# Fitting a nanobody to an acidic face of a cupin protein

Glutamate and aspartate side chains are well solvated in water, and a binder that covers them has to replace what they lose. That was the problem posed by this site on a fungal (Dikarya) cupin type-2 domain-containing protein, where acidic loops lay beside an acidic helix.

Target sequence: MSFPHQPNTEPPKDMAVFKNLAGVASLSDKFRRVLWTGRNSQLVVMTIPVGGEIGEEIHTVDQHLLFLSGSAEAIVNGKTDRVGPGDIVIVPAGAQHNFINKGETPLILSTVYAPAEHKETTVHESLEEGERLEEEGKDEPPSWAQDLHKKA

Starting nanobody: QVKLEESGGGSVQAGGSLRLSCAASGHTDNIVRMGWFRQVPGKEREGVARIFINTGSTWYADSVRDRFTISQDNAKNTVYLQMNSLKLEDTAIYYCTLRLLEYGERITAYYVWGQGTQVTVSS

The predicted pose of the binder on its target:
Amino acid sequence: MSFPHQPNTEPPKDMAVFKNLAGVASLSDKFRRVLWTGRNSQLVVMTIPVGGEIGEEIHTVDQHLLFLSGSAEAIVNGKTDRVGPGDIVIVPAGAQHNFINKGETPLILSTVYAPAEHKETTVHESLEEGERLEEEGKDEPPSWAQDLHKKA
Amino acid sequence: QVKLEESGGGSVQAGGSLRLSCAASGHTDNIVRMGWFRQVPGKEREGVARIFINTGSTWYADSVRDRFTISQDNAKNTVYLQMNSLKLEDTAIYYCTLRLLEYGERITAYYVWGQGTQVTVSS
């Protein structure tokens, strides 16, 4: 069954609505799937298997992680917190972070990057695929979403 | 502006060991992560091991966990991959990789790849 939402590939001009975001995220079942990319932010959903992790990383953009199902250990610049449904973690640009699924069910979350981090059509099957594609330069956001001060 | 130089590859019998080295040179301020990918011809590259330079935190692919060890010498901007108990399926070209951050008005990330070094494991 194909995923019912198609990501935009051009700068959006109209309202986008994702009714029942937790349900949308659950239908994705991919490690990472971009739902929507604007000029200043990007909405992504993620599913992390039991025993898995989002992956230790440093992003050059801000990231907001809203947890929808399951539980995780959040680690940001060495500080830890346990998070679950309804919690949000905010990771500022340059902070080293990871999120580890410590629960017995899949960890499901939505996340917003500001500005965009990923290619507008990205679907990653696994952490390892994502790492490879990022290292190979095959996951770059579109030019119209890459840098806020270049809007002029 | 940053170059990676791999060394230590070669041929070894199954069960043997090799140590790969990767030295970064050039404008090496703010290296945050170094690591290794490998590629068997005709297949996609796969991550092998990586280390975050500031914390020493490491990651390993399941296929090499407990056999390979990544380590660093920050004084020389060098990482090592100690490969023990080598198997036929470890035969591949091994690429060193590096991520660095440049701090300006915005933070920018750069990814650098080495040229690769061949590791061949024979029976």

All structures and binding outcomes here were computed, not measured. Residues are numbered sequentially along each chain, without an antibody numbering scheme.

## R33P/S57P

In the starting design, the binder's Arg33 (CDR1) formed salt bridges with target Glu57, Glu131 and Glu135, while Ser57 (CDR2) hydrogen-bonded to target Glu56. The R33P/S57P mutant was predicted to bind far less avidly, and could not be placed reliably on the target. Proline offers neither charge nor a hydrogen-bond donor and constrains the backbone, so either swap could have been responsible.

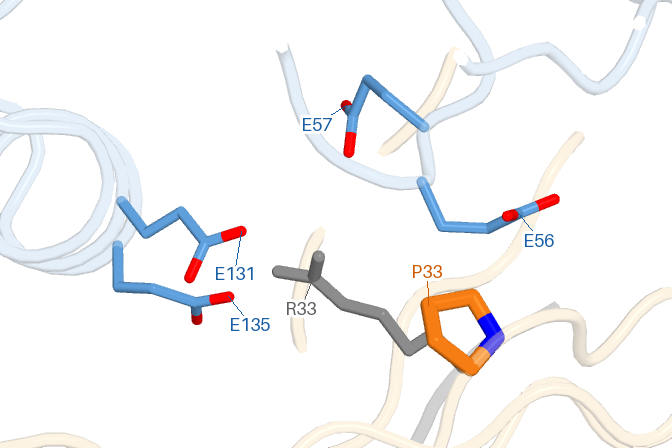
R33P near target Glu56, Glu57, Glu131 and Glu135, with the old side chain gray, the new one orange and target residues blue. The close-ups each come from a single predicted structure, whose polar contacts are dashed; the text follows the consensus of the predictions, so the two can differ.

## T55S

The binder's Thr55, in CDR2, only grazed target Glu56 and Gln96. In the model, T55S left the binder holding the target less tightly. Serine made a hydrogen bond to Gln96, so the contacts did not explain the loss.

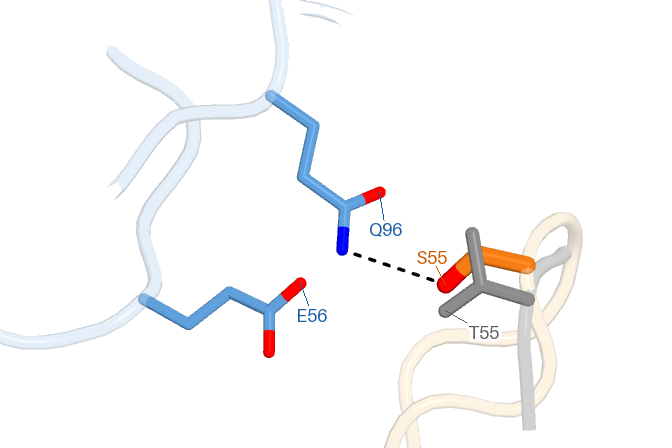
T55S with target Glu56 and Gln96.

## R99K

Arg99, in the binder's CDR3, paired with target Glu57 and hydrogen-bonded to the backbone of Ile58. There was reason to expect stronger binding from R99K, and this candidate became the current lead. Lysine kept both interactions. Elsewhere, binder Thr97 gained a hydrogen bond to target Glu135, while binder Arg33 lost its bridge to Glu131. The compact ammonium group may have fitted here better than a broad guanidinium.

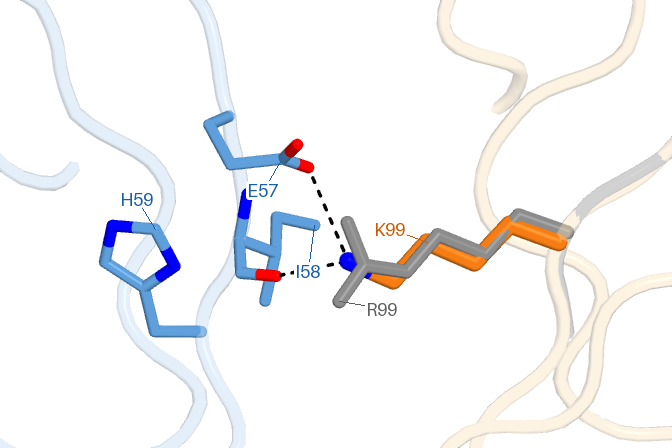
R99K with target Glu57, Ile58 and His59.

## I107K/T108V

Farther along CDR3, Ile107 rested against target Thr60 and Ala93, and Thr108 brushed Thr60. The I107K/T108V mutant was predicted to bind more avidly than the current lead, and replaced it. Both new residues merely skimmed Thr60, but binder Leu101 now settled against it. Better loop seating or added positive charge may have helped, though neither swap could be credited alone.

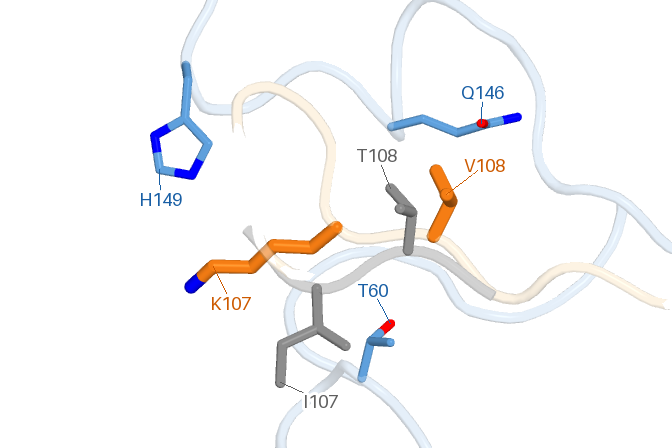
I107K/T108V with target Thr60, Gln146 and His149, the old binder laid onto the new pose.

## T97Y

Binder Thr97, at the base of CDR3, lay against target Glu135 and hydrogen-bonded to it. T97Y left the modelled binding far looser. Tyrosine still touched Glu135 but lost the hydrogen bond. Although binder Lys107 gained a backbone bond to Thr60, framework residues Phe37, Arg45 and Trp113 lost contacts with target Arg132 or Glu136. The large ring probably pushed the framework off the helix.

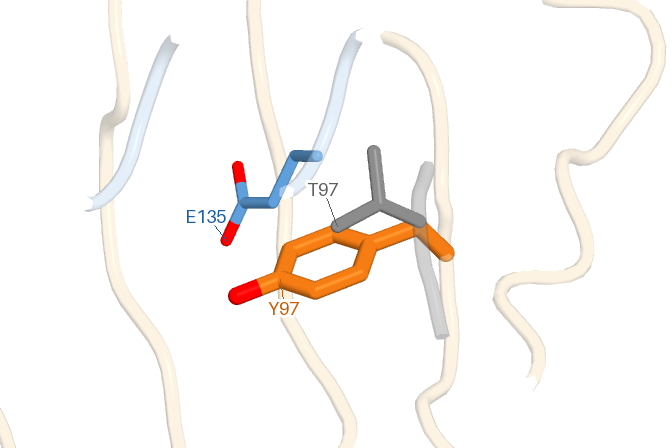
T97Y with target Glu135.

## R106P

The binder's Arg106, in CDR3, had no lasting partner on the target. R106P was expected to make binding neither stronger nor weaker, and the current lead stayed. Proline picked up a contact with target Leu148, and the arginine's charge was apparently dispensable.

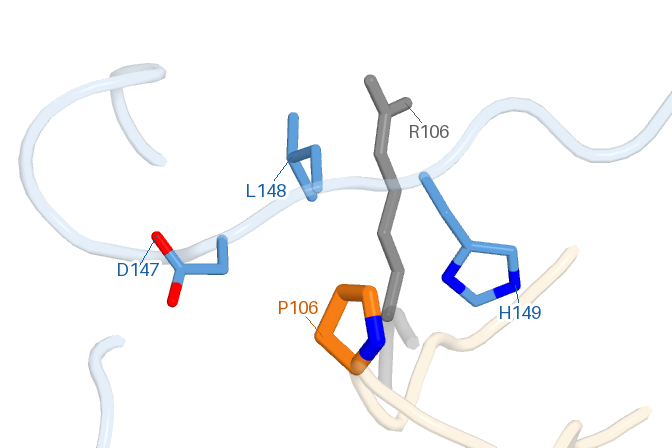
R106P with target Asp147, Leu148 and His149.

## T55S/E105L/R106P

In the current lead, Thr55 now touched and hydrogen-bonded to target Gln96. In CDR3, Glu105 grazed target Asp147 and Arg106 was free. The T55S/E105L/R106P mutant was predicted to bind much as the lead did, and was not kept. Ser55 held Gln96, Leu105 found no partner, Pro106 brushed Gln146, and binder Ser57 lost its bond to Glu56. Removing an acid near Asp147 brought no evident benefit in this combination.

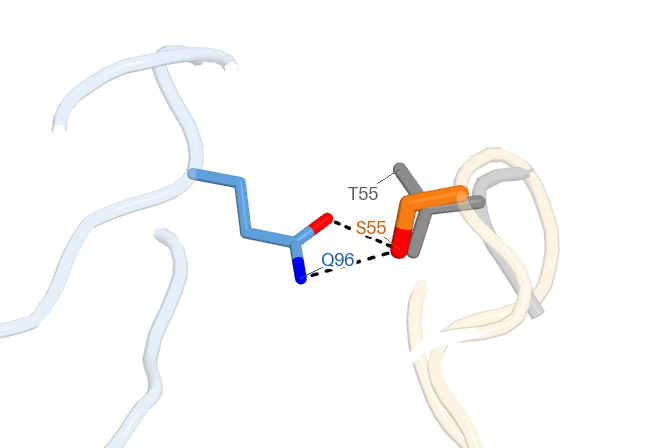
T55S with target Gln96.

## T55S alone on the current lead

This candidate changed only Thr55, the binder's partner for target Gln96. In the model, T55S left binding about as tight, and the lead was unchanged. Serine preserved the hydrogen bond. Binder Ser57 let go of Glu56, while Leu101 reached target His59 and Arg106 bonded to Gln146. Since the same swap had scored worse earlier, its effect seemed to depend on the rest of the binder.

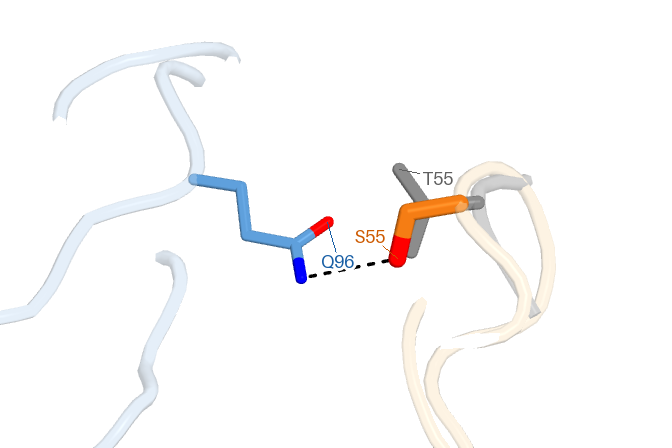
T55S beside target Gln96.

## K107H

Binder Lys107 made only glancing contact with target Thr60. There was no reason to expect K107H to change binding appreciably, and lysine stayed. Histidine leaned on Thr60 and hydrogen-bonded to its backbone, perhaps offsetting the loss of a full positive charge.

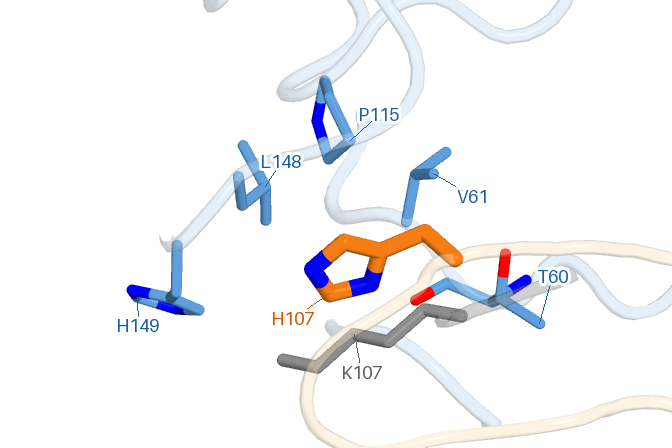
K107H with target Thr60, Val61, Pro115, Leu148 and His149.

## K99R

Binder Lys99 lay against target Glu57, formed a salt bridge with it and bonded to the Ile58 backbone. The K99R mutant was predicted to bind less avidly than the current lead. Arginine bridged Glu57, Glu134 and Glu135 but this time missed Ile58, while binder Arg33 and Arg50 gained contacts with Glu131. Lysine had now been favored in both directions, suggesting that fit mattered more than extra salt bridges.

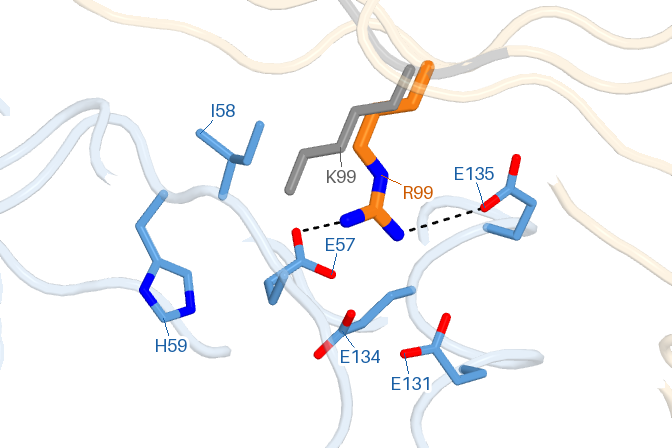
K99R with target Glu57, Ile58, His59, Glu131, Glu134 and Glu135.

## N54D/T55S/R106P

Neither Asn54, in CDR2, nor Arg106 engaged the target consistently, while Thr55 held target Gln96. N54D/T55S/R106P left the computed binding about as tight, and was set aside. Ser55 kept the hydrogen bond, and Asp54 and Pro106 stayed clear of the target, which probably explained why the added negative charge was tolerated.

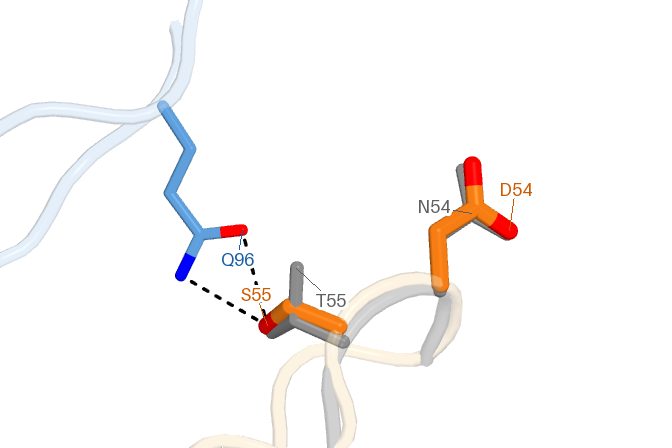
N54D and T55S with target Gln96.

## T55S/R106P/A109S

Alongside the swaps at Thr55 (on target Gln96) and the free Arg106, this candidate changed CDR3 Ala109, which skimmed target Thr60. There was reason to expect stronger binding from T55S/R106P/A109S, and it became the current lead. Ser55 bonded to Gln96, Pro106 met Leu148, and binder Tyr103 gained a hydrogen bond to the Gly94 backbone, although Ser57 lost Glu56.

Ser109 itself had no steady partner. As the other swaps had each been neutral on the previous lead, it may have helped by reshaping the loop, but it was never tested alone.

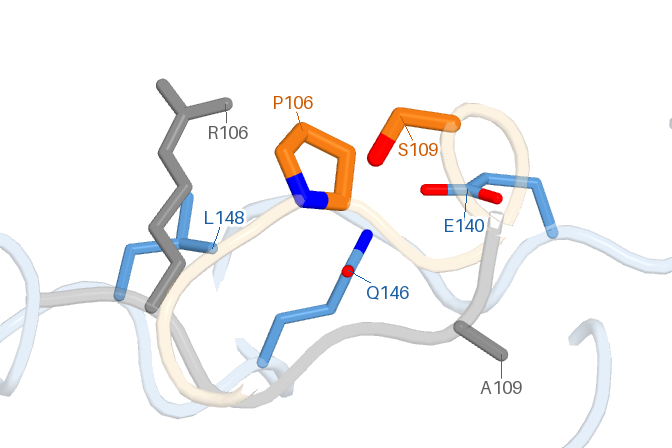
R106P and A109S with target Glu140, Gln146 and Leu148, the old binder laid onto the new pose.

## K99Y/Y110F/Y111W

Within CDR3, Lys99 held target Glu57 and Ile58, Tyr110 touched and hydrogen-bonded to Thr60, and Tyr111 lay on Glu134 and Glu135. The K99Y/Y110F/Y111W mutant was predicted to bind far less avidly than the current lead, with no trustworthy binding arrangement. The lost charge, the missing hydroxyl at position 110 and the added bulk were all plausible causes.

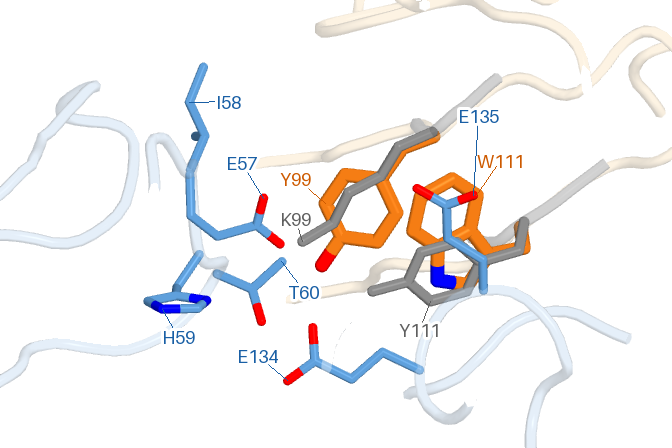
K99Y and Y111W with target Glu57, Ile58, His59, Thr60, Glu134 and Glu135.

## K99Q/K107I/V108T

Binder Lys99 paired with target Glu57. In the current lead, Lys107 now formed salt bridges with Glu117, Glu134 and Asp139, and Val108 lay against Glu140, bonding through its backbone. K99Q/K107I/V108T left the modelled binding far looser. The pose shifted: Gln99 kept only the Ile58 bond, Ile107 returned to Thr60 and Ala93, Thr108 grazed Thr60, and binder Leu101 and Tyr103 lost their hold on Thr60. Removing both lysines from so acidic a surface was the likely cause, though the swaps were not separated.

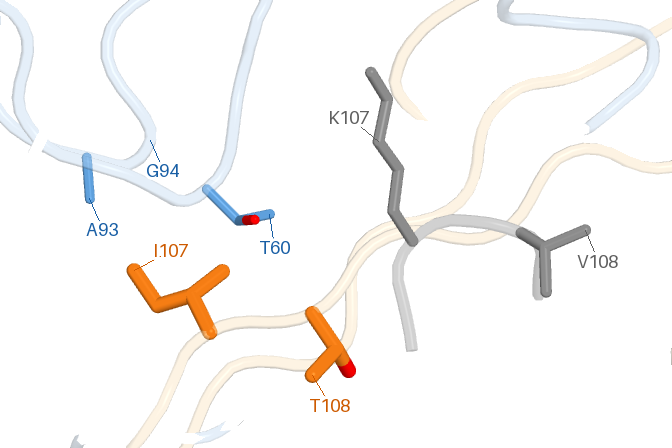
K107I and V108T with target Thr60, Ala93 and Gly94, the old binder laid onto the new pose.

## S55T/K99P/Y103R

Binder Ser55 bonded to target Gln96 and Lys99 to Glu57 and Ile58, while CDR3 Tyr103 covered Thr60 and Ala93 and bonded to the Gly94 backbone. S55T/K99P/Y103R was expected to make binding far weaker, and no reliable complex emerged. Threonine had served well at position 55, so suspicion fell on the proline and the lost aromatic ring.

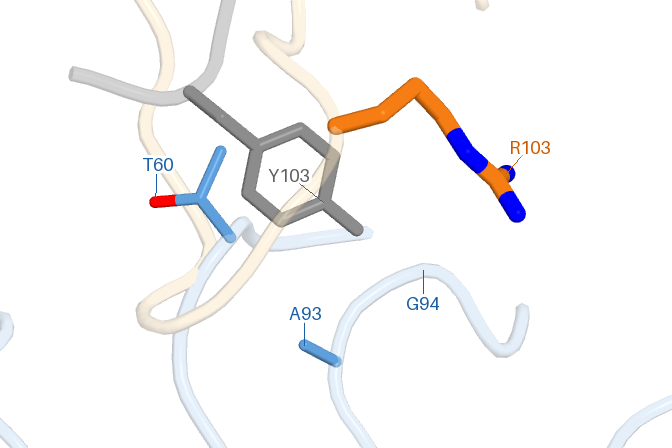
Y103R with target Thr60, Ala93 and Gly94, the variant laid onto the earlier design's pose.

## L98W/Y103L

In CDR3, Leu98 brushed target Glu135, and Tyr103 sat on Thr60 and Ala93 with its bond to Gly94. The L98W/Y103L mutant was predicted to bind far less avidly than the current lead. Trp98 found no partner, and Leu103 covered the same patch without the hydrogen bond. Binder Thr97 stopped packing against Glu135, and Pro106 left Leu148. Either the missing bond or loop distortion by tryptophan could have been responsible.

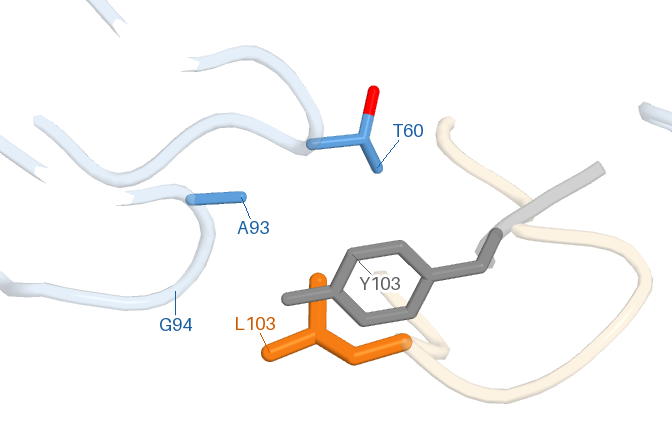
Y103L with target Thr60, Ala93 and Gly94, the old binder laid onto the new pose.

## What the target wants from a binder

The best design carried T55S/R99K/R106P/I107K/T108V/A109S. Its interface was modelled with confidence, and its predicted binding was far better than that of the starting nanobody.

Final sequence: QVKLEESGGGSVQAGGSLRLSCAASGHTDNIVRMGWFRQVPGKEREGVARIFINSGSTWYADSVRDRFTISQDNAKNTVYLQMNSLKLEDTAIYYCTLKLLEYGEPKVSYYVWGQGTQVTVSS

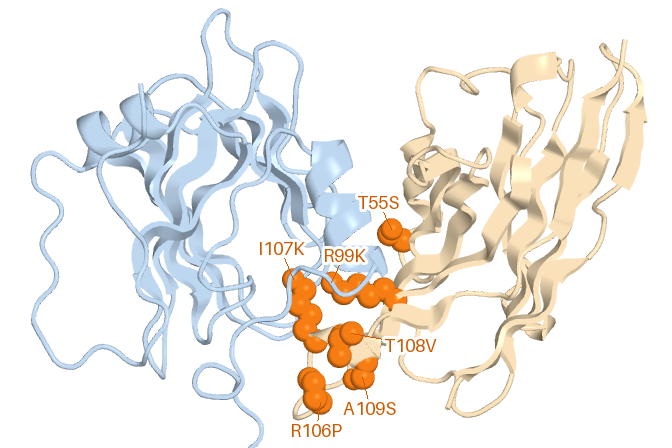
The final complex, with the target pale blue, the binder pale orange and the side chains that differ from the start as orange spheres.

The predictions favored well-placed positive charges on the binder. Lysine was preferred to arginine at position 99, facing target Glu57 and the Ile58 backbone. Lys107 ended among Glu117, Glu134 and Asp139, although histidine had done as well in an earlier lead. Binder Arg33, Arg45 and Arg50 met the helix at Glu135, Glu136 and Glu131, respectively.

Around these charges, the favored design used a small hydrogen-bonding residue, Thr97, against target Glu135, and Tyr103 and Tyr110 on the Thr60 patch. Binder Val32, Phe52 and Leu101 covered Ile58, while Phe37, Tyr111 and Trp113 lay along the helix. Most of these supporting residues were never varied individually. Positions 54, 105 and 106 appeared tolerant.

The predictions argued against bulk at position 97, and against combinations that removed the charge at 99, replaced Tyr103 or put prolines at 33 and 57. Extra contacts alone did not guarantee better predicted binding.